User: Which surface of the putative pre-16S rRNA nuclease from Helicobacter does this nanobody cover?

Target: MQSILALDIGLKRIGIAKSIHNIPIPLPPILRKNRNQAAKEVSQVICDSKIQTLIVGIPKESETAAEMERRIKHFVALLEIPDNIKIHFVDESFSSFEALQRMQGSKKSKKKDGTLDSLAAMIILERFLMSQK

Starting nanobody: QVQLVESGGGLVQAGGSLRLSCAASGFTVFDNSMRWYRQAPGKEREWVAAILAGSDETYYADSVKGRFTISRDNAKNTVYLQMNSLKPEDTAVYYCNVLIEQPSGLVDQYWGQGTQVTVSA

Predicted starting complex, target first:
Amino acid sequence: MQSILALDIGLKRIGIAKSIHNIPIPLPPILRKNRNQAAKEVSQVICDSKIQTLIVGIPKESETAAEMERRIKHFVALLEIPDNIKIHFVDESFSSFEALQRMQGSKKSKKKDGTLDSLAAMIILERFLMSQK
Amino acid sequence: QVQLVESGGGLVQAGGSLRLSCAASGFTVFDNSMRWYRQAPGKEREWVAAILAGSDETYYADSVKGRFTISRDNAKNTVYLQMNSLKPEDTAVYYCNVLIEQPSGLVDQYWGQGTQVTVSA
């Protein structure tokens, strides 16, 4: 069984999800006050989560995909990631759109519990787990 | 084969300067974000500076901002760390580092062997 952490690196916040026994659960997002603060907090979550695999979503299929990919990879360059952790960039095209659709179908989509802010990270992680079959 | 070789470390008095070099092979320093880390005796390794892939954009740890400058020379495939106004607390082994994405999406992390910087009072 593999412990996996998924990141959805956005402009204002970073969504986070973790796999426990192949079951994805959302974690609290990290708000981006500045790049160094966000990188330090994400690095701490990586360390504390005791994971074997880190996956980072990369949009591949939009007009802005190249710029978003560049920004995401630049942010990852600021992370401290232990040598024993496997790192994957994965295609997360339309994960934000799917997250919005799930929110529209839920009365809790406007709640303040923070888990909805990590829904795109959940979708990224679900897709990765399915690709491992 | 990816390799990173640091050089330029040494003994210097407080207030002095050193320039570290990281010669890279097996990839291009322009296409991959390059990073400097350091590890002081008895401490965990810490990030110092980064120069981002495909750009002039640079970032620094608060403890070195304004004193250290990361740069690269694409023709020599080499990254530099110019260290000015050195303090005894800058004493550490300095490491060059890169993350390289494979076609599969797997990302490999590479480290150099390190170069010692010692700053005397």

Expert: It covers the target helix around K73 to L78, the following loop, and the strand at I87 to F89. CDR1 and CDR2 meet the helix, framework residues meet the loop, and CDR3 pairs with the strand. Numbering is sequential along each chain. All structures and binding effects here are computed, not measured.

User: Is the binder mutant L99V with L106E likely to gain or lose affinity?

Expert: Likely to lose a great deal. In CDR3, L99 grazes target V76 and I87, and L106 rests against target H88. The mutant has no reliable pose, and neither substitution can be blamed alone.

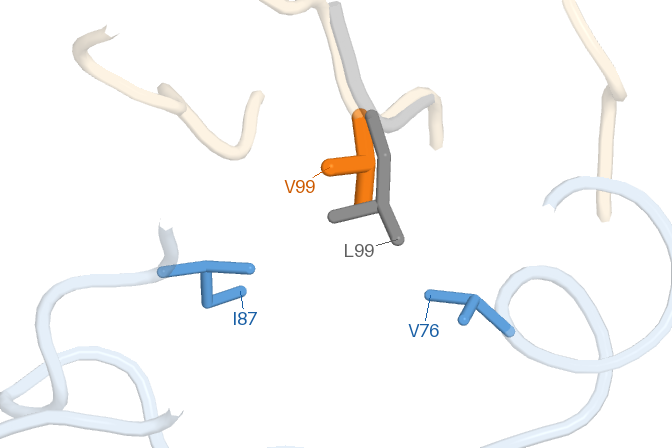
L99V overlaid on the incumbent's pose near target V76 and I87, with the old side chain gray, the new orange and target residues blue. In every panel, a dashed line is a polar contact in that particular model; the description keeps to bonds found in a majority of the models.

User: Does E101I with L106H enhance binding?

Expert: No, predicted binding falls sharply. Isoleucine cannot keep the salt bridge from CDR3's E101 to target K73. That may matter, but L106 changes too, and the new contacts are uncertain.

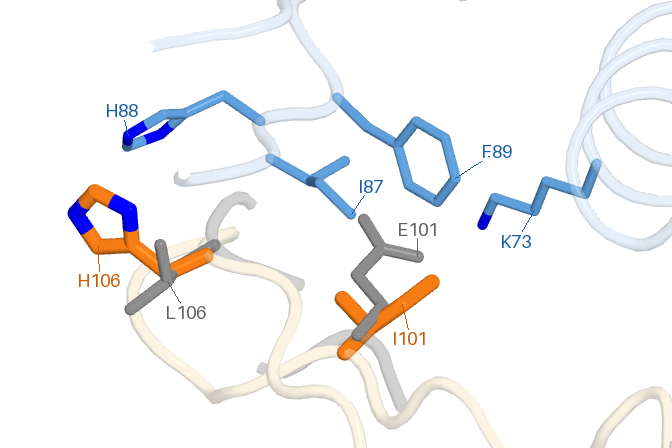
E101I and L106H overlaid on the incumbent's pose near target K73, H88 and F89.

User: Would you expect S55Y with G105F to loosen the hold?

Expert: Yes, the modelled hold loosens greatly. S55 in CDR2 only brushes target H74, while G105 in CDR3 hydrogen-bonds to target F89, backbone to backbone. Both become aromatic, but without a dependable pose the cause stays open.

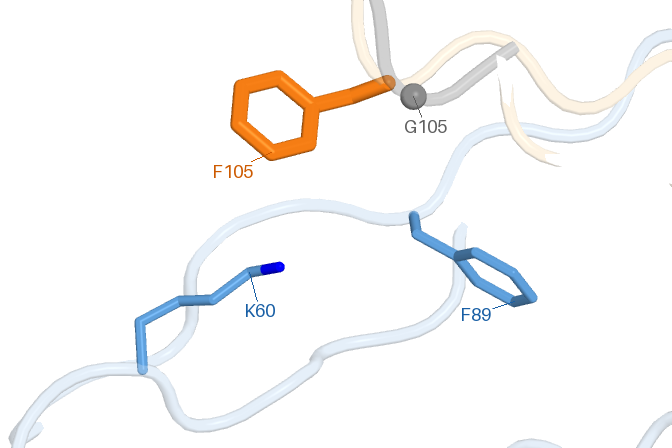
G105F with target K60 and F89.

User: Assess L52W with A53I for affinity.

Expert: It is likely to lose heavily. In CDR2, L52 lies against target H74, and A53's backbone hydrogen-bonds to that histidine. Added bulk may crowd the helix, though the mutant's placement is uncertain.

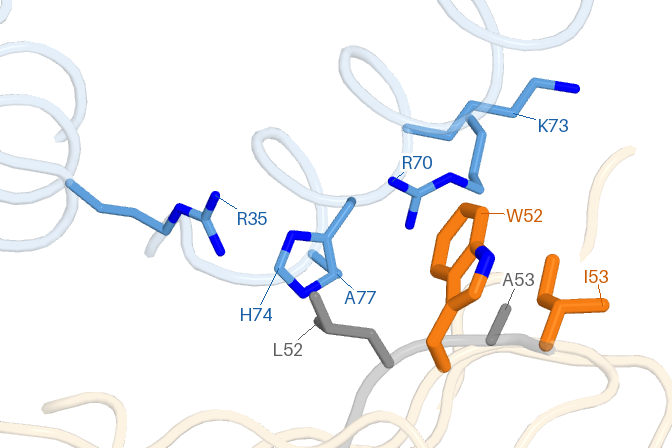
L52W and A53I with target K73, H74 and A77.

User: Does V107I enhance binding?

Expert: No, it greatly reduces predicted binding. CDR3's V107 pairs with the backbone of target I87 and nestles against I87 and F89. No trustworthy pose emerges, but such a cost for one added carbon suggests a tight fit.

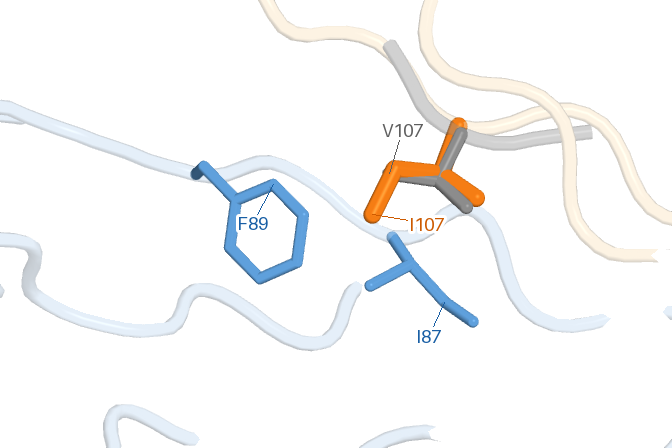
V107I with target I87 and F89.

User: Would R35Y in the binder loosen its hold?

Expert: Yes, a large loss is predicted. This CDR1 arginine hydrogen-bonds to the backbone of target A77 and L79. Tyrosine's contacts are unresolved, but it probably cannot replace a charged donor suited to carbonyls at a helix end.

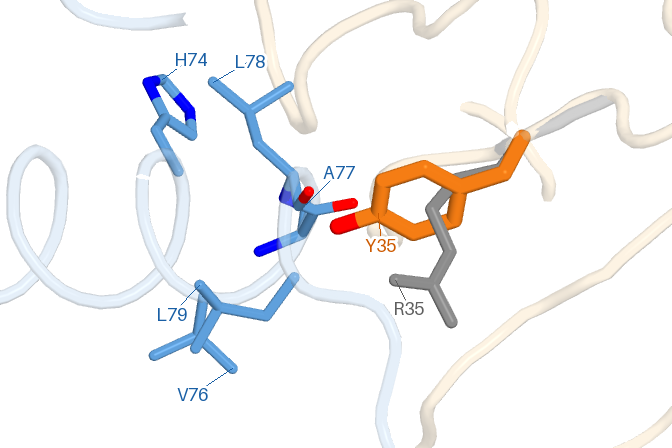
Binder R35Y overlaid on the incumbent's pose near target A77, L78 and L79.

User: Is L52H with G105N likely to gain or lose affinity?

Expert: Likely to lose substantially. Polar side chains replace the leucine beside target H74 and the glycine paired with target F89. The pose is too uncertain to explain the loss.

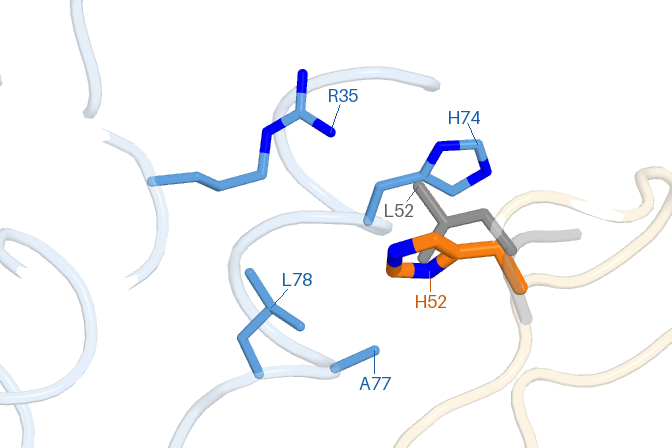
L52H with target R35, H74, A77 and L78.

User: Does V107F improve binding?

Expert: No, computed binding is far weaker. The mutant cannot be placed reliably, but as with isoleucine, the space beside target I87 and F89 seems to suit the smaller valine.

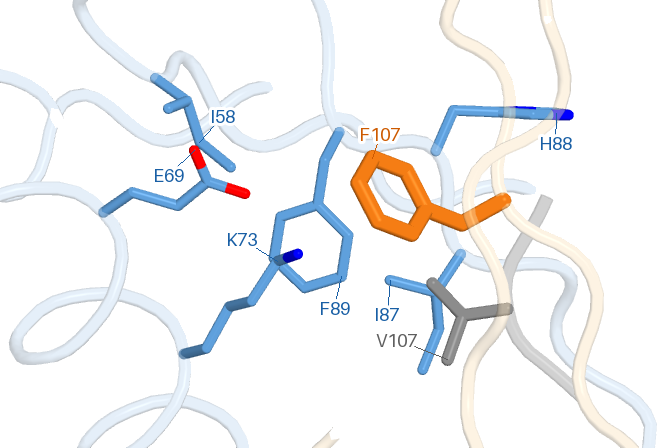
V107F with target I58, K73, I87 and F89.

User: Would you expect L99I with G105K to loosen the hold?

Expert: Yes, the predicted hold is much looser. The substitutions alter branching near target V76 and add a charge near target F89. No credible pose shows which matters.

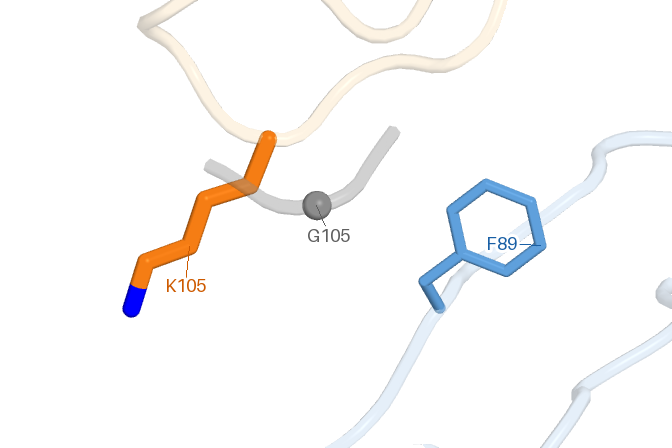
G105K overlaid on the incumbent's pose beside target F89.

User: Assess whether S33N gains or loses affinity.

Expert: It is likely to lose affinity. S33 in CDR1 skims target H74 and A77, whereas asparagine presses against both and hydrogen-bonds to target K73's backbone. Other contacts form too, but binder Q109 loses its bond to target I81's backbone. The local gain may come at the expense of the wider fit.

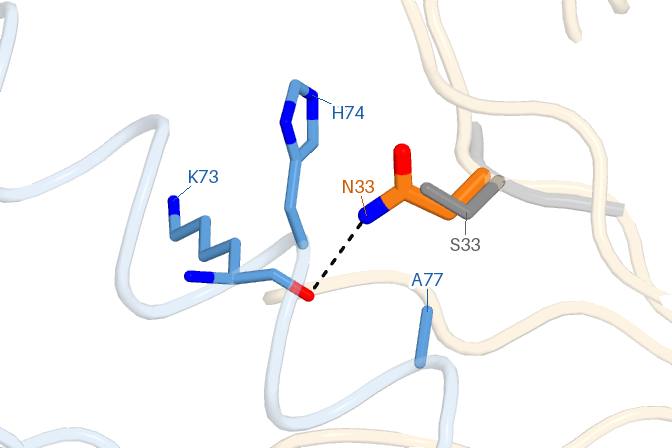
S33N with target K73, H74 and A77.

User: Does G105S enhance binding?

Expert: No, predicted binding drops steeply. Serine keeps glycine's backbone bond to target F89, so the contacts do not explain it.

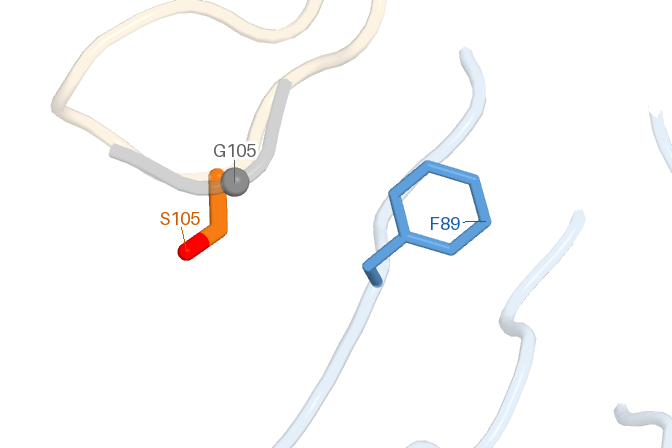
G105S beside target F89.

User: Would L106W with V107Y loosen the hold?

Expert: Yes, it is expected to loosen severely. Both residues grow where CDR3 meets target I87 to F89, and no reliable pose results. The earlier losses at binder position 107 make tyrosine the suspect. The starting design remains the incumbent.

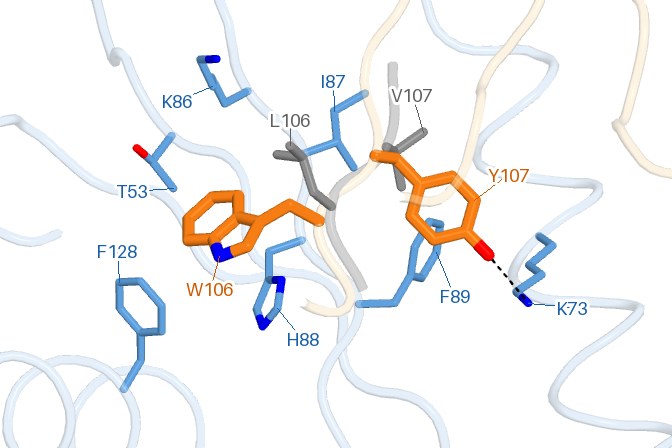
L106W and V107Y with target I87, H88, F89 and F128.

User: Is L52M likely to gain or lose affinity?

Expert: Likely to gain, making this mutant the incumbent. Methionine keeps leucine's contact with target H74 and also reaches A77, perhaps because an unbranched chain follows the helix more easily. Binder W47 now meets target L78, and binder D62 bonds to target N36. Hydrogen bonds from binder A53 to target H74 and binder Y59 to target R35 disappear.

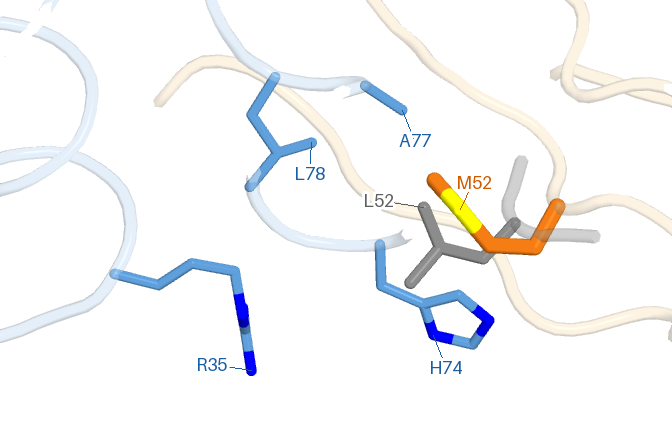
L52M with target R35, H74, A77 and L78.

User: Does M52P with Q109R enhance binding over that incumbent?

Expert: Yes, predicted binding improves, and both carry forward. In CDR3, glutamine bonds to target I81's backbone. Arginine extends that bonding to P82, D83 and I85 and lies against I87, plausibly because its long, positive side chain suits the loop's carbonyls.

Proline keeps the contact with target H74 but gives up A77. Binder E57 and Y59 close in on target H74, while binder W111 stops packing against target D83. Neither substitution is tested alone, so the credit cannot be divided.

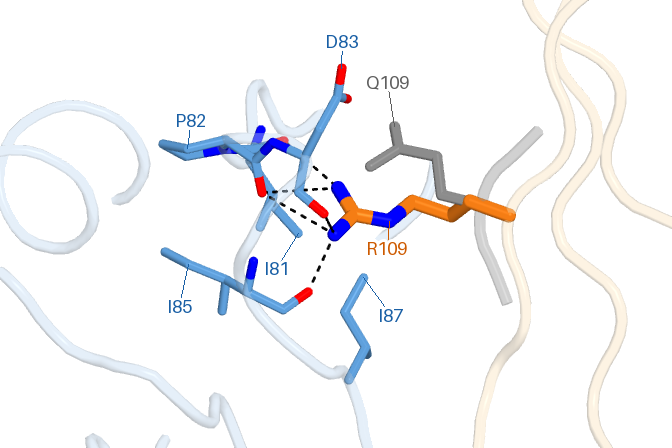
Q109R with target I81, P82, D83, I85 and I87.

User: Would you expect G105R with L106W to loosen the hold?

Expert: No, the predicted hold tightens, and both join the incumbent. Arginine retains the backbone bond to target F89, rests against that residue, and forms salt bridges with target E69 and D91, despite the nearby positive K73. Where leucine meets target H88, tryptophan also spreads over T53, K86, I87 and F128.

Charge pairing and broader packing may both help. This also supports V107Y as the problem in the earlier tryptophan mutant, although the background differs.

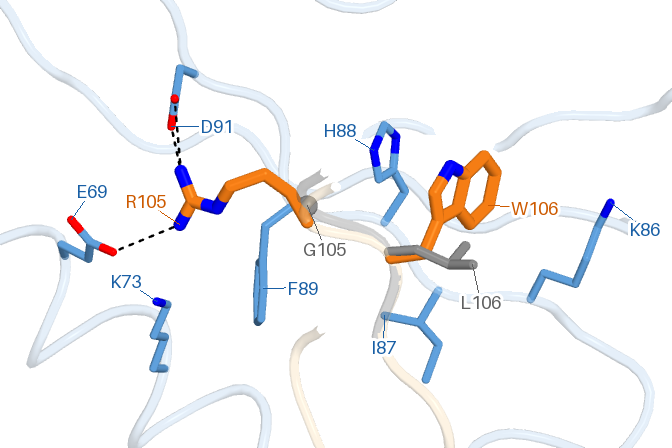
G105R and L106W with target E69, K86, H88, F89 and D91.

User: Assess S104V for affinity.

Expert: It is likely to lose affinity, so the incumbent stays. Serine and valine at this CDR3 position both bond to target H88 through their backbone, leaving the loss unexplained by contacts.

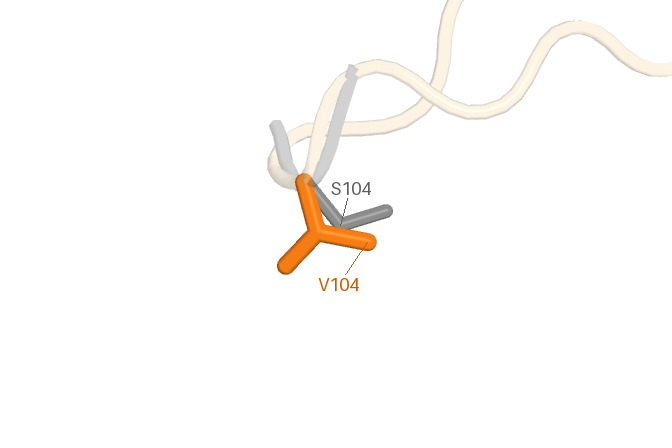
S104V, with no target residue close enough to draw.

User: Which design is best overall?

Expert: The one carrying L52P, G105R, L106W and Q109R, which is predicted to bind far better than the start and has a confidently modelled interface.

Final nanobody: QVQLVESGGGLVQAGGSLRLSCAASGFTVFDNSMRWYRQAPGKEREWVAAIPAGSDETYYADSVKGRFTISRDNAKNTVYLQMNSLKPEDTAVYYCNVLIEQPSRWVDRYWGQGTQVTVSA

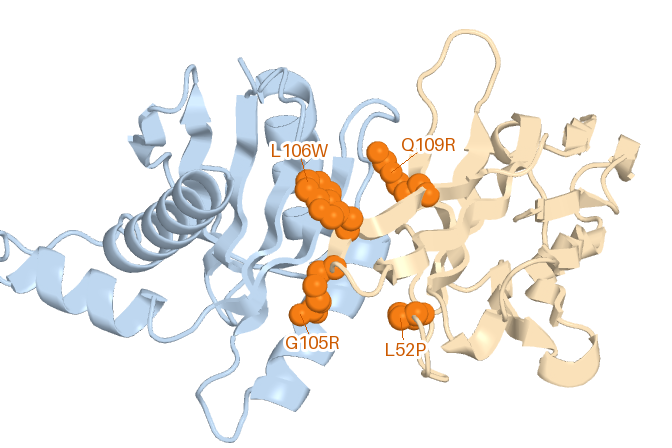
The final complex, with the target pale blue, the binder pale orange and side chains that differ from the start as orange spheres.

User: What does this target want from a binder?

Expert: Along the target strand, the predictions favor CDR3 backbone pairing with a compact valine at binder position 107. Beside it, they favor arginine at 105 to reach the target's acids, together with tryptophan at 106 for broad packing. At the helix end and loop, they favor arginines at binder 35 and 109 that bond to the target backbone. Against target H74, they favor a modest nonpolar residue at binder 52: methionine, or proline when accompanied by R109.

In the binder, they disfavor enlarging V107, tyrosine at 35, asparagine at 33, serine at 105 and valine at 104. Substitutions that lose only in pairs are less certain things to avoid, as L106W shows.